# Tuning a nanobody against a Sellimonas MntA antitoxin

The starting design is a nanobody that sits against the helices and strands of a Sellimonas MntA family adenylyltransferase, the antitoxin of a type VII toxin-antitoxin system. Structures and outcomes here all come from a prediction model, with no assay behind them.

Target sequence: MCYTIDEIREKIEDTAQKYQIQQIILFGSYAKGTATEESDIDFVVHYGENCRGLKCIEFQLGLEDVLGKEVDVVNIKQVPHYLTRDILKEGLILYDVDRTRDEIDRRNHQVLQRYTEVTRAV

Starting nanobody: QVQLVESGGGSVQAGGSLRLSCAASGVTGPILRMGWFRQAPGKQREFVAAIEVGSGETYYADSVKGRFTITRDNAKNTMYLQMDSLKPEDTAVYYCNAQILIPGKLAGNYWGQGTQVTVSS

Predicted complex (target, then binder):
């Protein structure tokens, strides 16, 4: 059984608040709509200044607890430069302390619409 | 395929020492972090120690701080856990863990099969 994007967003919210996370971006097969039951859930995370070292590990384990499966969590500051563009282009924002839900939904809609437009016939 | 192989587990008396090794093979991208987790019978898996590869920064669970030391040999893709002043409560299966970037994907978490550590009174 694969989570929907909305289910993931709802399940991770309390954990993100607990660890004072700045932003969580969904990436990979779940963001693209190609996930299977075998797929890991991939996150790129901007931890902020209050989640460092051991707390980052605790945050990842906390996400695994609420999602009931292993996750991949990558610190955005450790992402190689050539992948940052792909994350910004393809990623879906699930959590962001500086944005309202409406702002997040608008941004995510633009990303999802771009996938559809790439495959359109004219 | 990435494989993590632990070694160095065994039985010791309380107050003794053991050194665990974890060798990574089949790695095709940068290793971001390596670490150790453990699981005692009837308990949940818990974090023990980790090292961030780029910075060299190390982290320890409070229960092992000052007794365990994590190190890494970059040339061999091998991580070590020196365990000193062992206590019966350190008895567990110890698992190696690594986070590795994968070309064409973001990252993967990889686990070894585990090595038993038993500390007798």
């Amino acid at each position: 059984m694969c989570y929907t994007i909305d289910e993931i967003r709802e399940k991770i919210e309390d954990t993100a608040q607990k660890y004072q996370i700045q932003q969580i971006i969904l990436f990979g097969s779940y963001a693209k709509g190609t996930a299977t039951e075998e797929s890991d859930i991939d996150f790129v995370v901007h931890y902020g200044e209050n989640c460092r070292g051991l707390k980052c590990i605790e945050f990842q384990l906390g996400l695994e607890d609420v999602l009931g499966k292993e996750v991949d969590v990558v610190n955005i500051k450790q992402v190689p430069h050539y992948l940052t563009r792909d994350i910004l282009k393809e990623g879906l924002i699930l959590y962001d302390v500086d944005r309202t839900r409406d702002e997040i939904d608008r941004r995510n809609h633009q990303v999802l619409q771009r996938y559809t437009e790439v495959t359109r016939a004219v | 395929q990435v494989q993590l192989v632990e070694s160095g587990g065994g039985s010791v008396q309380a107050g003794g020492s053991l050194r665990l090794s974890c060798a990574a093979s089949g790695v095709t991208g940068p290793i971001l972090r390596m670490g150790w987790f453990r699981q005692a019978p009837g308990k949940q898996r818990e974090f023990v120690a980790a090292i961030e590869v780029g910075s060299g920064e190390t982290y320890y669970a409070d229960s092992v701080k000052g007794r365990f030391t994590i190190t890494r040999d970059n040339a061999k893709n091998t991580m070590y856990l020196q365990m000193d002043s062992l206590k019966p409560e350190d008895t567990a299966v110890y698992y190696c863990n690594a986070q590795i970037l994968i070309p064409g994907k973001l990252a993967g978490n990889y686990w070894g099969q585990g090595t038993q550590v038993t500390v007798s009174s």

Numbering is sequential along each chain, not an antibody scheme. In CDR3, Leu106 rests on target Phe27, Val44 and Val74, and Leu101 on target Pro80. Gln99 hydrogen-bonds to the target's Val73 backbone, and Asn109 to its Asp72.

From the other loops, Arg33 and Glu52 hydrogen-bond to target Gln60 and Gln78, respectively, and Tyr59 covers target Gly53. In the framework, Phe37 meets target Leu61, Phe47 meets target Leu54 and Ile57, and Trp111 bonds to target Glu70.

Each variant mutates the nanobody and is compared with the reference, meaning the best design so far.

## 1. L32F and G108S

Computed binding goes down with L32F and G108S. In CDR1, Leu32 only brushes target Val74 and Gln78, whereas the phenylalanine leans on Gln78. In CDR3, Ser108 grazes target Asp72 just as glycine does. These contacts don't explain the decline.

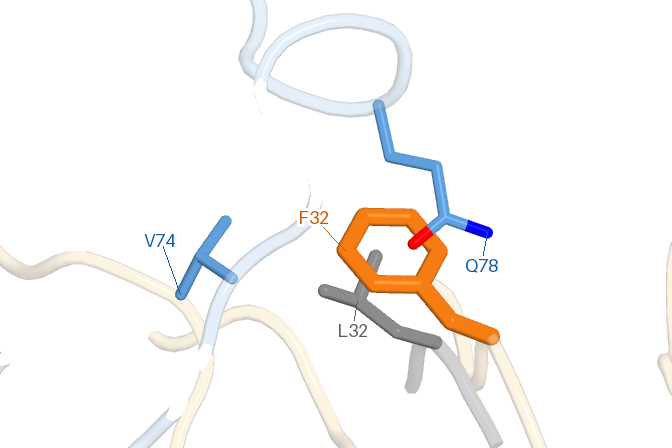
L32F near target Val74 and Gln78, with the old side chain gray, the new one orange and target residues blue. These views use one predicted model apiece and draw its polar contacts as dashes; some don't hold up in repeat predictions, and the text doesn't count them.

## 2. L32Q, Y59H and K105Y

L32Q, Y59H and K105Y come out far behind in the prediction, and the model cannot place the nanobody reliably. Lys105 in CDR3 has no steady partner to lose. The other mutations put more polar groups near target Val74 and Gly53, which may be costly.

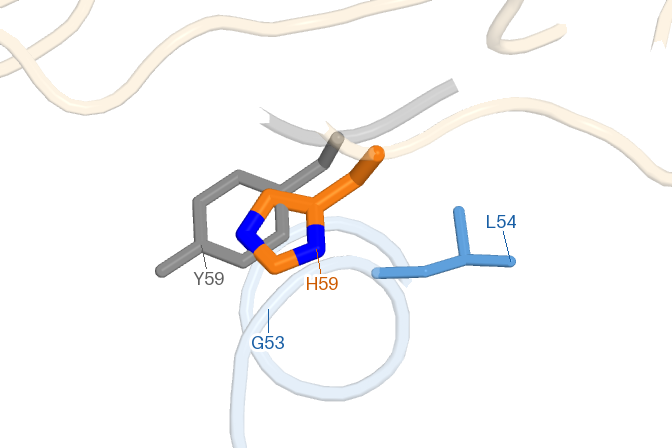
Y59H beside target Gly53 and Leu54.

## 3. K105W and G108W

Predicted binding is much weaker with K105W and G108W, and no trustworthy pose emerges. Neither original residue makes much contact, but that doesn't guarantee free space. Two tryptophans may crowd the interface or reshape CDR3.

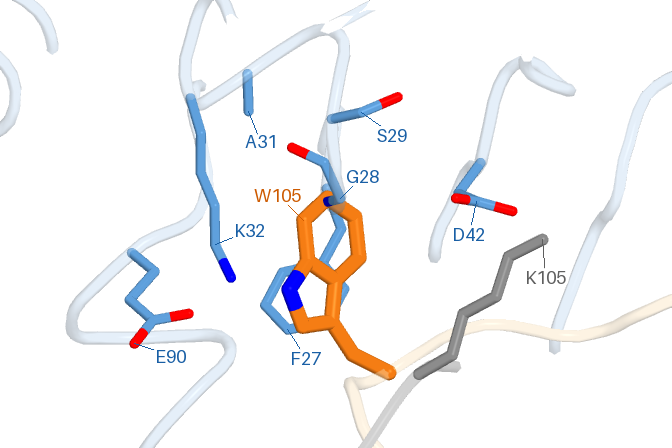
K105W laid onto the earlier design's pose, near target Phe27, Lys32 and Asp42.

## 4. A50F and L106A

The A50F and L106A variant is inferior by the score, and its placement is uncertain. Ala106 is probably too short to replace leucine against target Phe27, Val44 and Val74. Phe50 also adds bulk in CDR2, where alanine just reaches target Ile57, so either could be responsible.

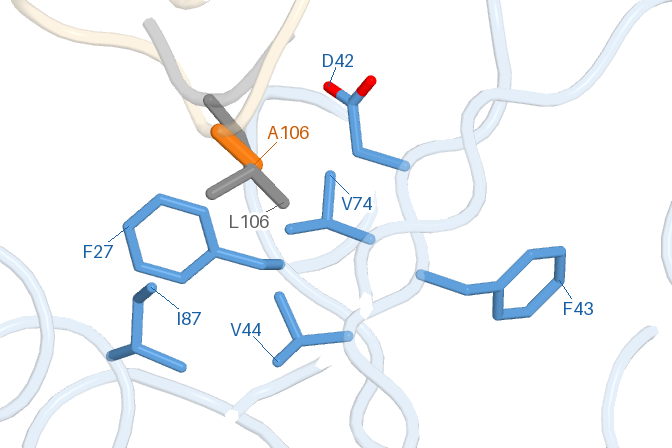
L106A among target Phe27, Val44, Val74 and Ile87.

## 5. L32F and L106Y

With L32F and L106Y, computed binding drops sharply and the pose becomes unreliable. L32F still allows a pose in variant 1, so suspicion falls on Tyr106. Its rigid ring and hydroxyl may fit poorly into the hydrophobic patch that leucine occupies.

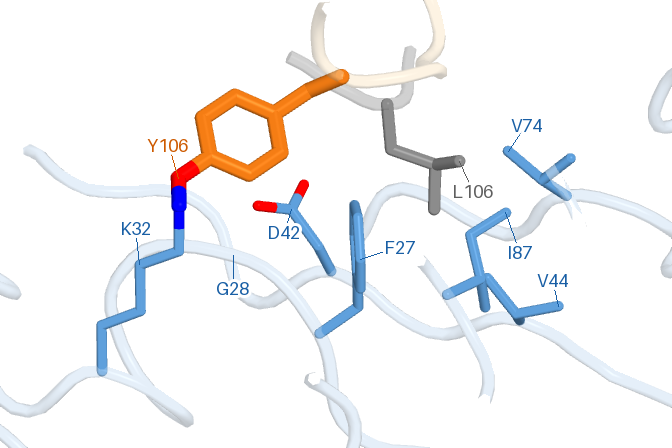
L106Y among target Phe27, Val44, Val74 and Ile87.

## 6. Y59V, L106M and A107S

Y59V, L106M and A107S come out ahead in the prediction and become the reference. Val59 in CDR2 keeps target Gly53 and adds Leu54. Met106 retains leucine's partners and reaches target Ile87, plausibly because its chain is longer and more flexible.

Ser107 hydrogen-bonds to target Asp72, which alanine only skims. Binder Gln99 also gains a bond to Asp72, while binder Phe37 loses target Leu61. All three mutations could contribute.

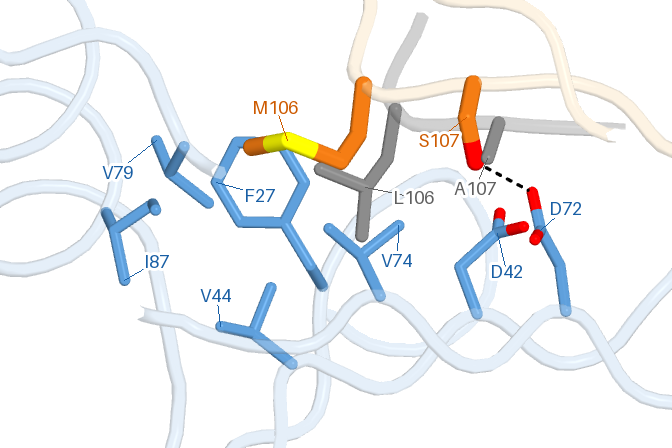
L106M and A107S with target Phe27, Val44, Asp72, Val74 and Ile87.

## 7. G108H and N109T

Predicted binding is stronger with G108H and N109T, so both carry forward. His108 lightly touches target Asp40 as well as Asp72. Thr109 gives up the hydrogen bond that asparagine makes to the target's Val71 backbone in the reference, and only grazes Asp72. Histidine may suit these acidic neighbors, but the contacts offer no clear explanation.

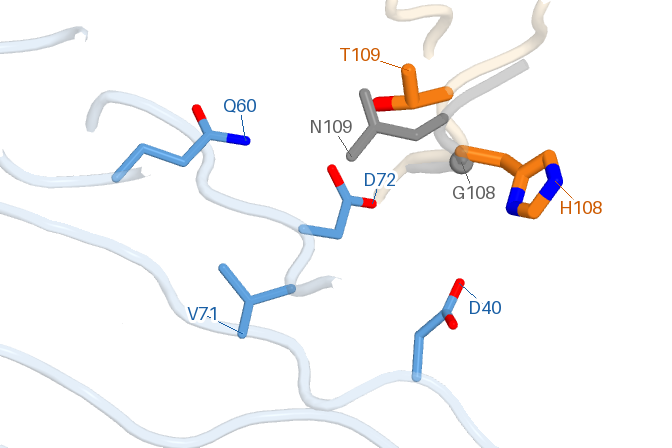
G108H and N109T near target Asp40, Val71 and Asp72.

## 8. Q99N and T109Y

Q99N and T109Y are far inferior by the score. The shorter Asn99 keeps the bond to the target's Val73 backbone. Tyr109 does more than threonine, lying against and hydrogen-bonding to target Gln60 while its backbone bonds to Asp72. The contacts don't account for the loss, a reminder that extra bonds need not improve a design.

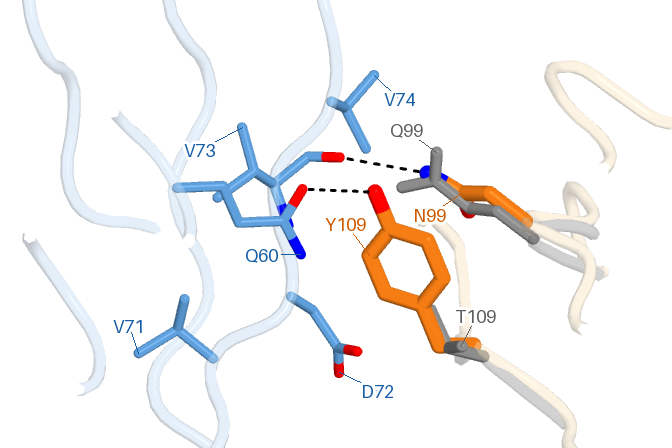
Q99N and T109Y with target Gln60, Asp72 and Val73.

## 9. L32R and V59D

Computed binding falls steeply with L32R and V59D, leaving no dependable pose. In the reference, Leu32 now sits on target Val74 and bonds to Gln78 through its backbone, while Val59 covers target Gly53 and Leu54. Both mutations put charge against nonpolar surface, where shedding water is likely to be expensive.

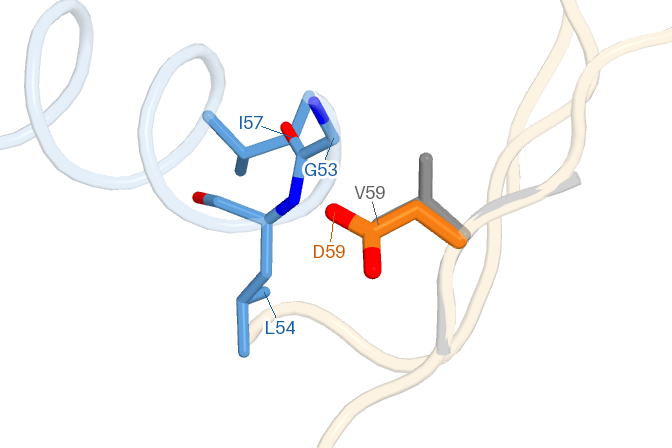
V59D laid onto the earlier design's pose, beside target Gly53, Leu54 and Ile57.

## 10. L32P, Q99T and S107T

The combination of L32P, Q99T and S107T lands far behind in the prediction, without a convincing pose. Proline restricts the backbone where Leu32 bonds to target Gln78, and Thr99 may be too short to reach target Val73. Thr107 adds a methyl where serine now only brushes target Asp42, Asp72 and Val74. Any of these could matter.

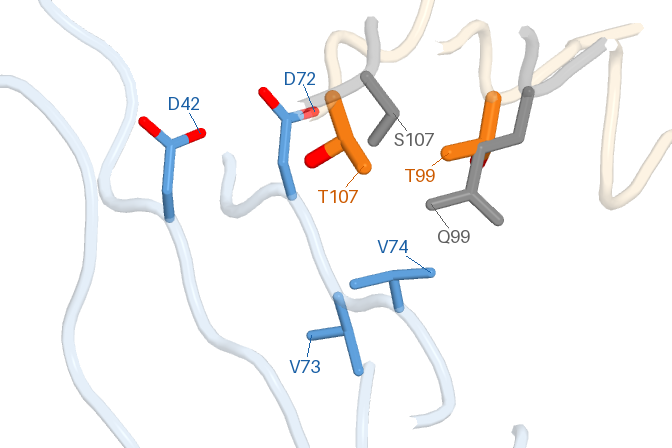
Q99T and S107T near target Asp42, Asp72, Val73 and Val74.

## 11. E52K, L101K and S107L

E52K, L101K and S107L make predicted binding much weaker, and the model finds no firm placement. Lys52 reverses the charge of target Gln78's hydrogen-bond partner in CDR2. Lys101 brings charge to a nonpolar contact with target Pro80, and Leu107 adds greasy bulk beside target Asp72. Each is a plausible mismatch.

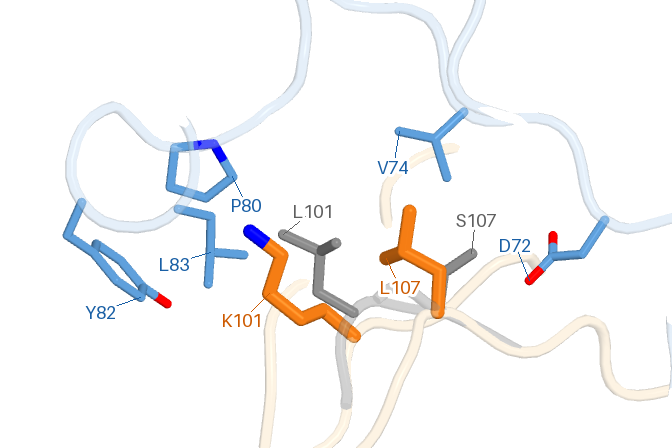
L101K and S107L laid onto the earlier design's pose, near target Asp72, Val74, Pro80 and Leu83.

## 12. E52D, V59I and S107I

By the score, E52D, V59I and S107I are far inferior. Asp52 still touches target Gln78 but loses the hydrogen bond. Ile59 adds target Ile57 to valine's partners, and Ile107 presses on target Asp72 and Val74. Meanwhile, binder Met106 loses target Ile87, so bulk at 107 may be nudging its neighbor out of place.

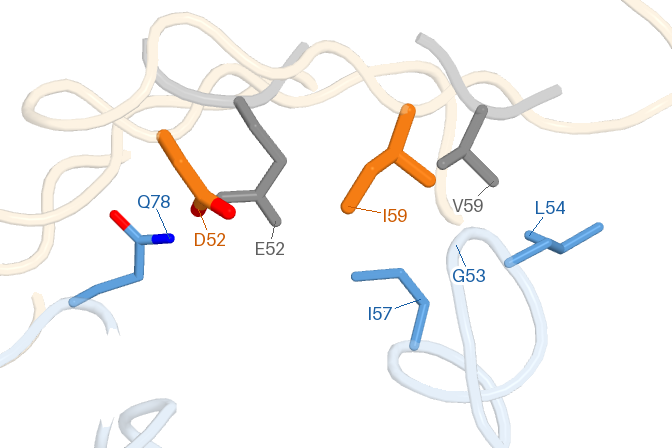
E52D and V59I with target Gly53, Leu54, Ile57 and Gln78.

## 13. V59Y and M106L

Computed binding goes down when V59Y and M106L restore two starting residues. Tyr59 loses target Leu54, and Leu106 keeps Phe27 and Val74 but loses Val44 and Ile87. Binder Phe37 regains target Leu61, evidently without compensating. This supports the valine and methionine as a pair.

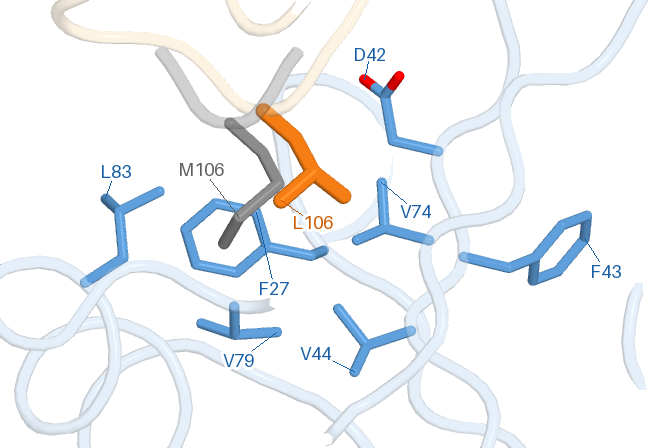
M106L with target Phe27, Val44, Val74 and Leu83.

## 14. R33N and I100V

R33N and I100V are superior by the score, giving a new reference. In CDR1, Asn33 trades arginine's hydrogen bond to target Gln60 for one to Gln78, which binder Leu32 and Glu52 also contact in the previous reference. A compact amide may suit that cluster. Neither Ile100 nor Val100 steadily touches the target, though an indirect effect on CDR3 is possible.

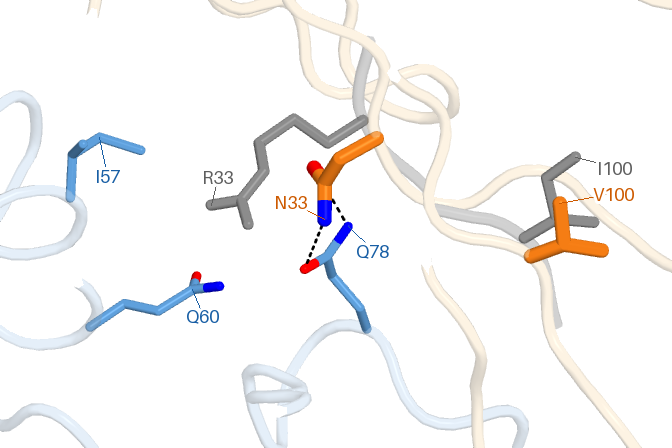
R33N and I100V with target Ile57, Gln60 and Gln78.

## 15. V59Y and M106L

On this reference, V59Y and M106L again come out behind in the prediction. This time Leu106 keeps all of methionine's partners, including target Ile87, while Tyr59 again loses target Leu54. That hints at a role for Val59, although the same partners at 106 need not mean an equally good fit.

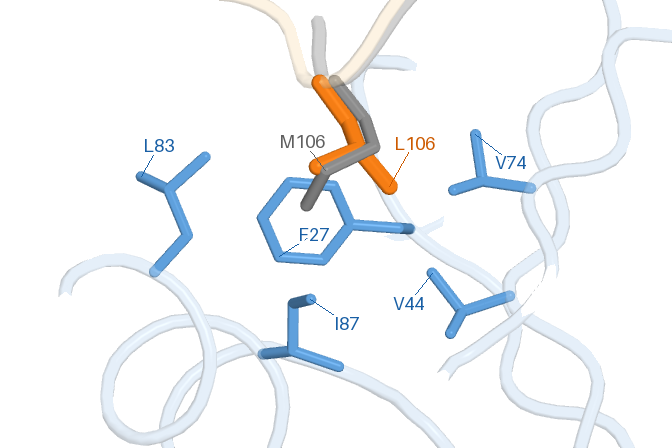
M106L with target Phe27, Val44, Val74, Leu83 and Ile87.

## 16. L32Y, G104R and S107L

Predicted binding is far weaker with L32Y, G104R and S107L, and the pose is unresolved. Tyr32 replaces the leucine on target Val74, and Leu107 again puts bulk by target Asp72. Gly104 has no steady contact, but arginine could restrict CDR3's shape. The effects cannot be separated.

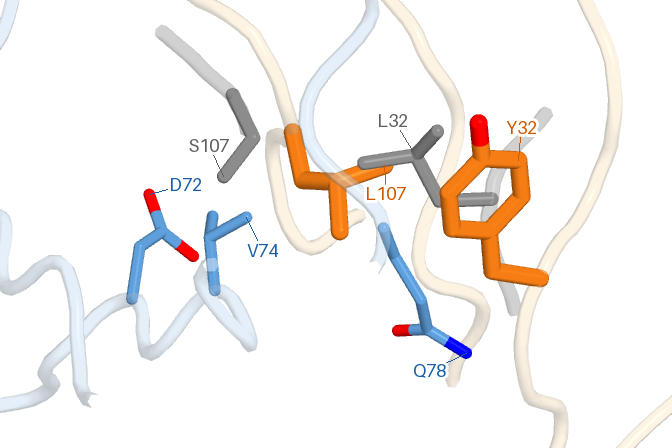
L32Y and S107L near target Asp72, Val74 and Gln78.

## 17. L101P and T109V

L101P and T109V send computed binding far down, with no credible pose. Proline removes the leucine lying on target Pro80 and Leu83 and may bend CDR3. Valine keeps threonine's shape but lacks its hydroxyl near target Asp72. Proline looks the more disruptive, though that is an inference.

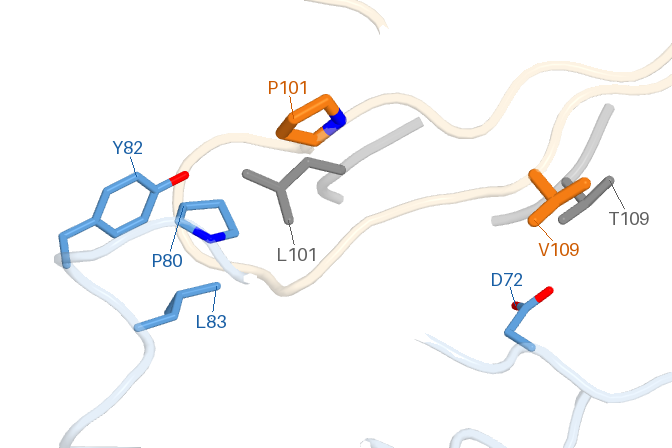
L101P and T109V near target Asp72, Pro80, Tyr82 and Leu83.

## 18. L32F and G104F

The L32F and G104F variant falls behind in the prediction. Phe32 lies against target Gln78 and Pro80, but gives up leucine's Val74 contact and backbone bond to Gln78. Phe104 merely grazes target Lys32. As in variant 1, the ring at binder position 32 may be a poorer fit than leucine.

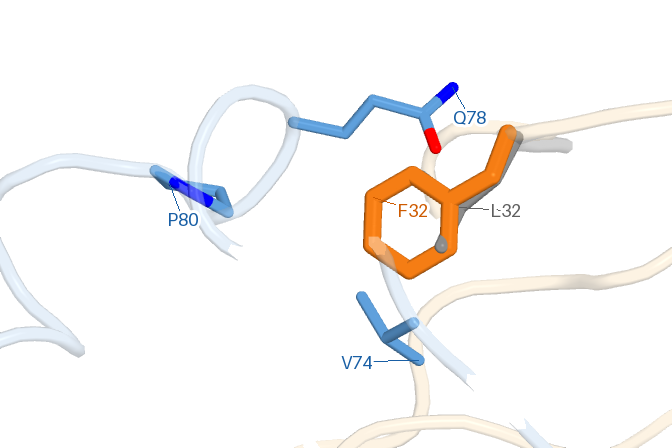
L32F with target Val74, Gln78 and Pro80.

## What this target wants from a binder

The best design is variant 14, which carries R33N, Y59V, I100V, L106M, A107S, G108H and N109T. Its predicted binding is much stronger than the starting design's, and its interface is modelled with confidence.

Final nanobody: QVQLVESGGGSVQAGGSLRLSCAASGVTGPILNMGWFRQAPGKQREFVAAIEVGSGETVYADSVKGRFTITRDNAKNTMYLQMDSLKPEDTAVYYCNAQVLIPGKMSHTYWGQGTQVTVSS

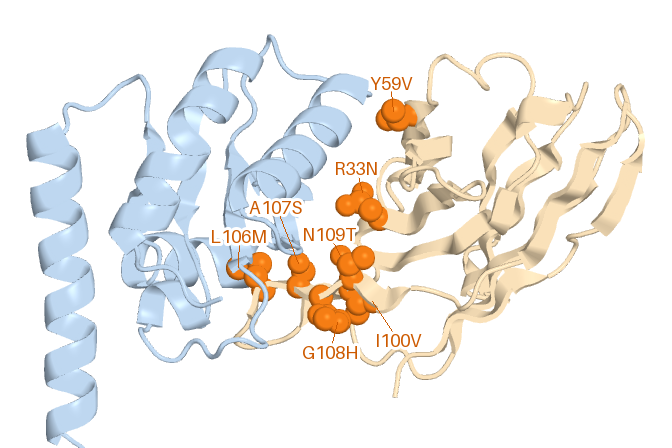
The final complex, with the target pale blue, the binder pale orange and side chains that differ from the start as orange spheres.

The predictions favor nonpolar side chains of moderate size at the main packing sites. Met106 fills the patch formed by target Phe27, Val44, Val74 and Ile87. Leu101 covers target Pro80 and Leu83, and Leu32 covers Val74. Compact Val59 sits on target Gly53 and Leu54, next to framework Phe47 on Leu54 and Ile57.

Polar groups complete the modelled interface. Asn33 and the Leu32 backbone bond to target Gln78, with Glu52 resting against it. Gln99 bonds to the target's Val73 backbone, and framework Arg45 forms a salt bridge with target Glu64. Near target Asp72, the favored combination is small Ser107 with His108 and Thr109.

The predictions argue against replacing Leu32, enlarging Ser107, putting alanine or tyrosine at 106, and adding charge or proline at the nonpolar contacts. Since every variant combines mutations, these are patterns rather than isolated effects.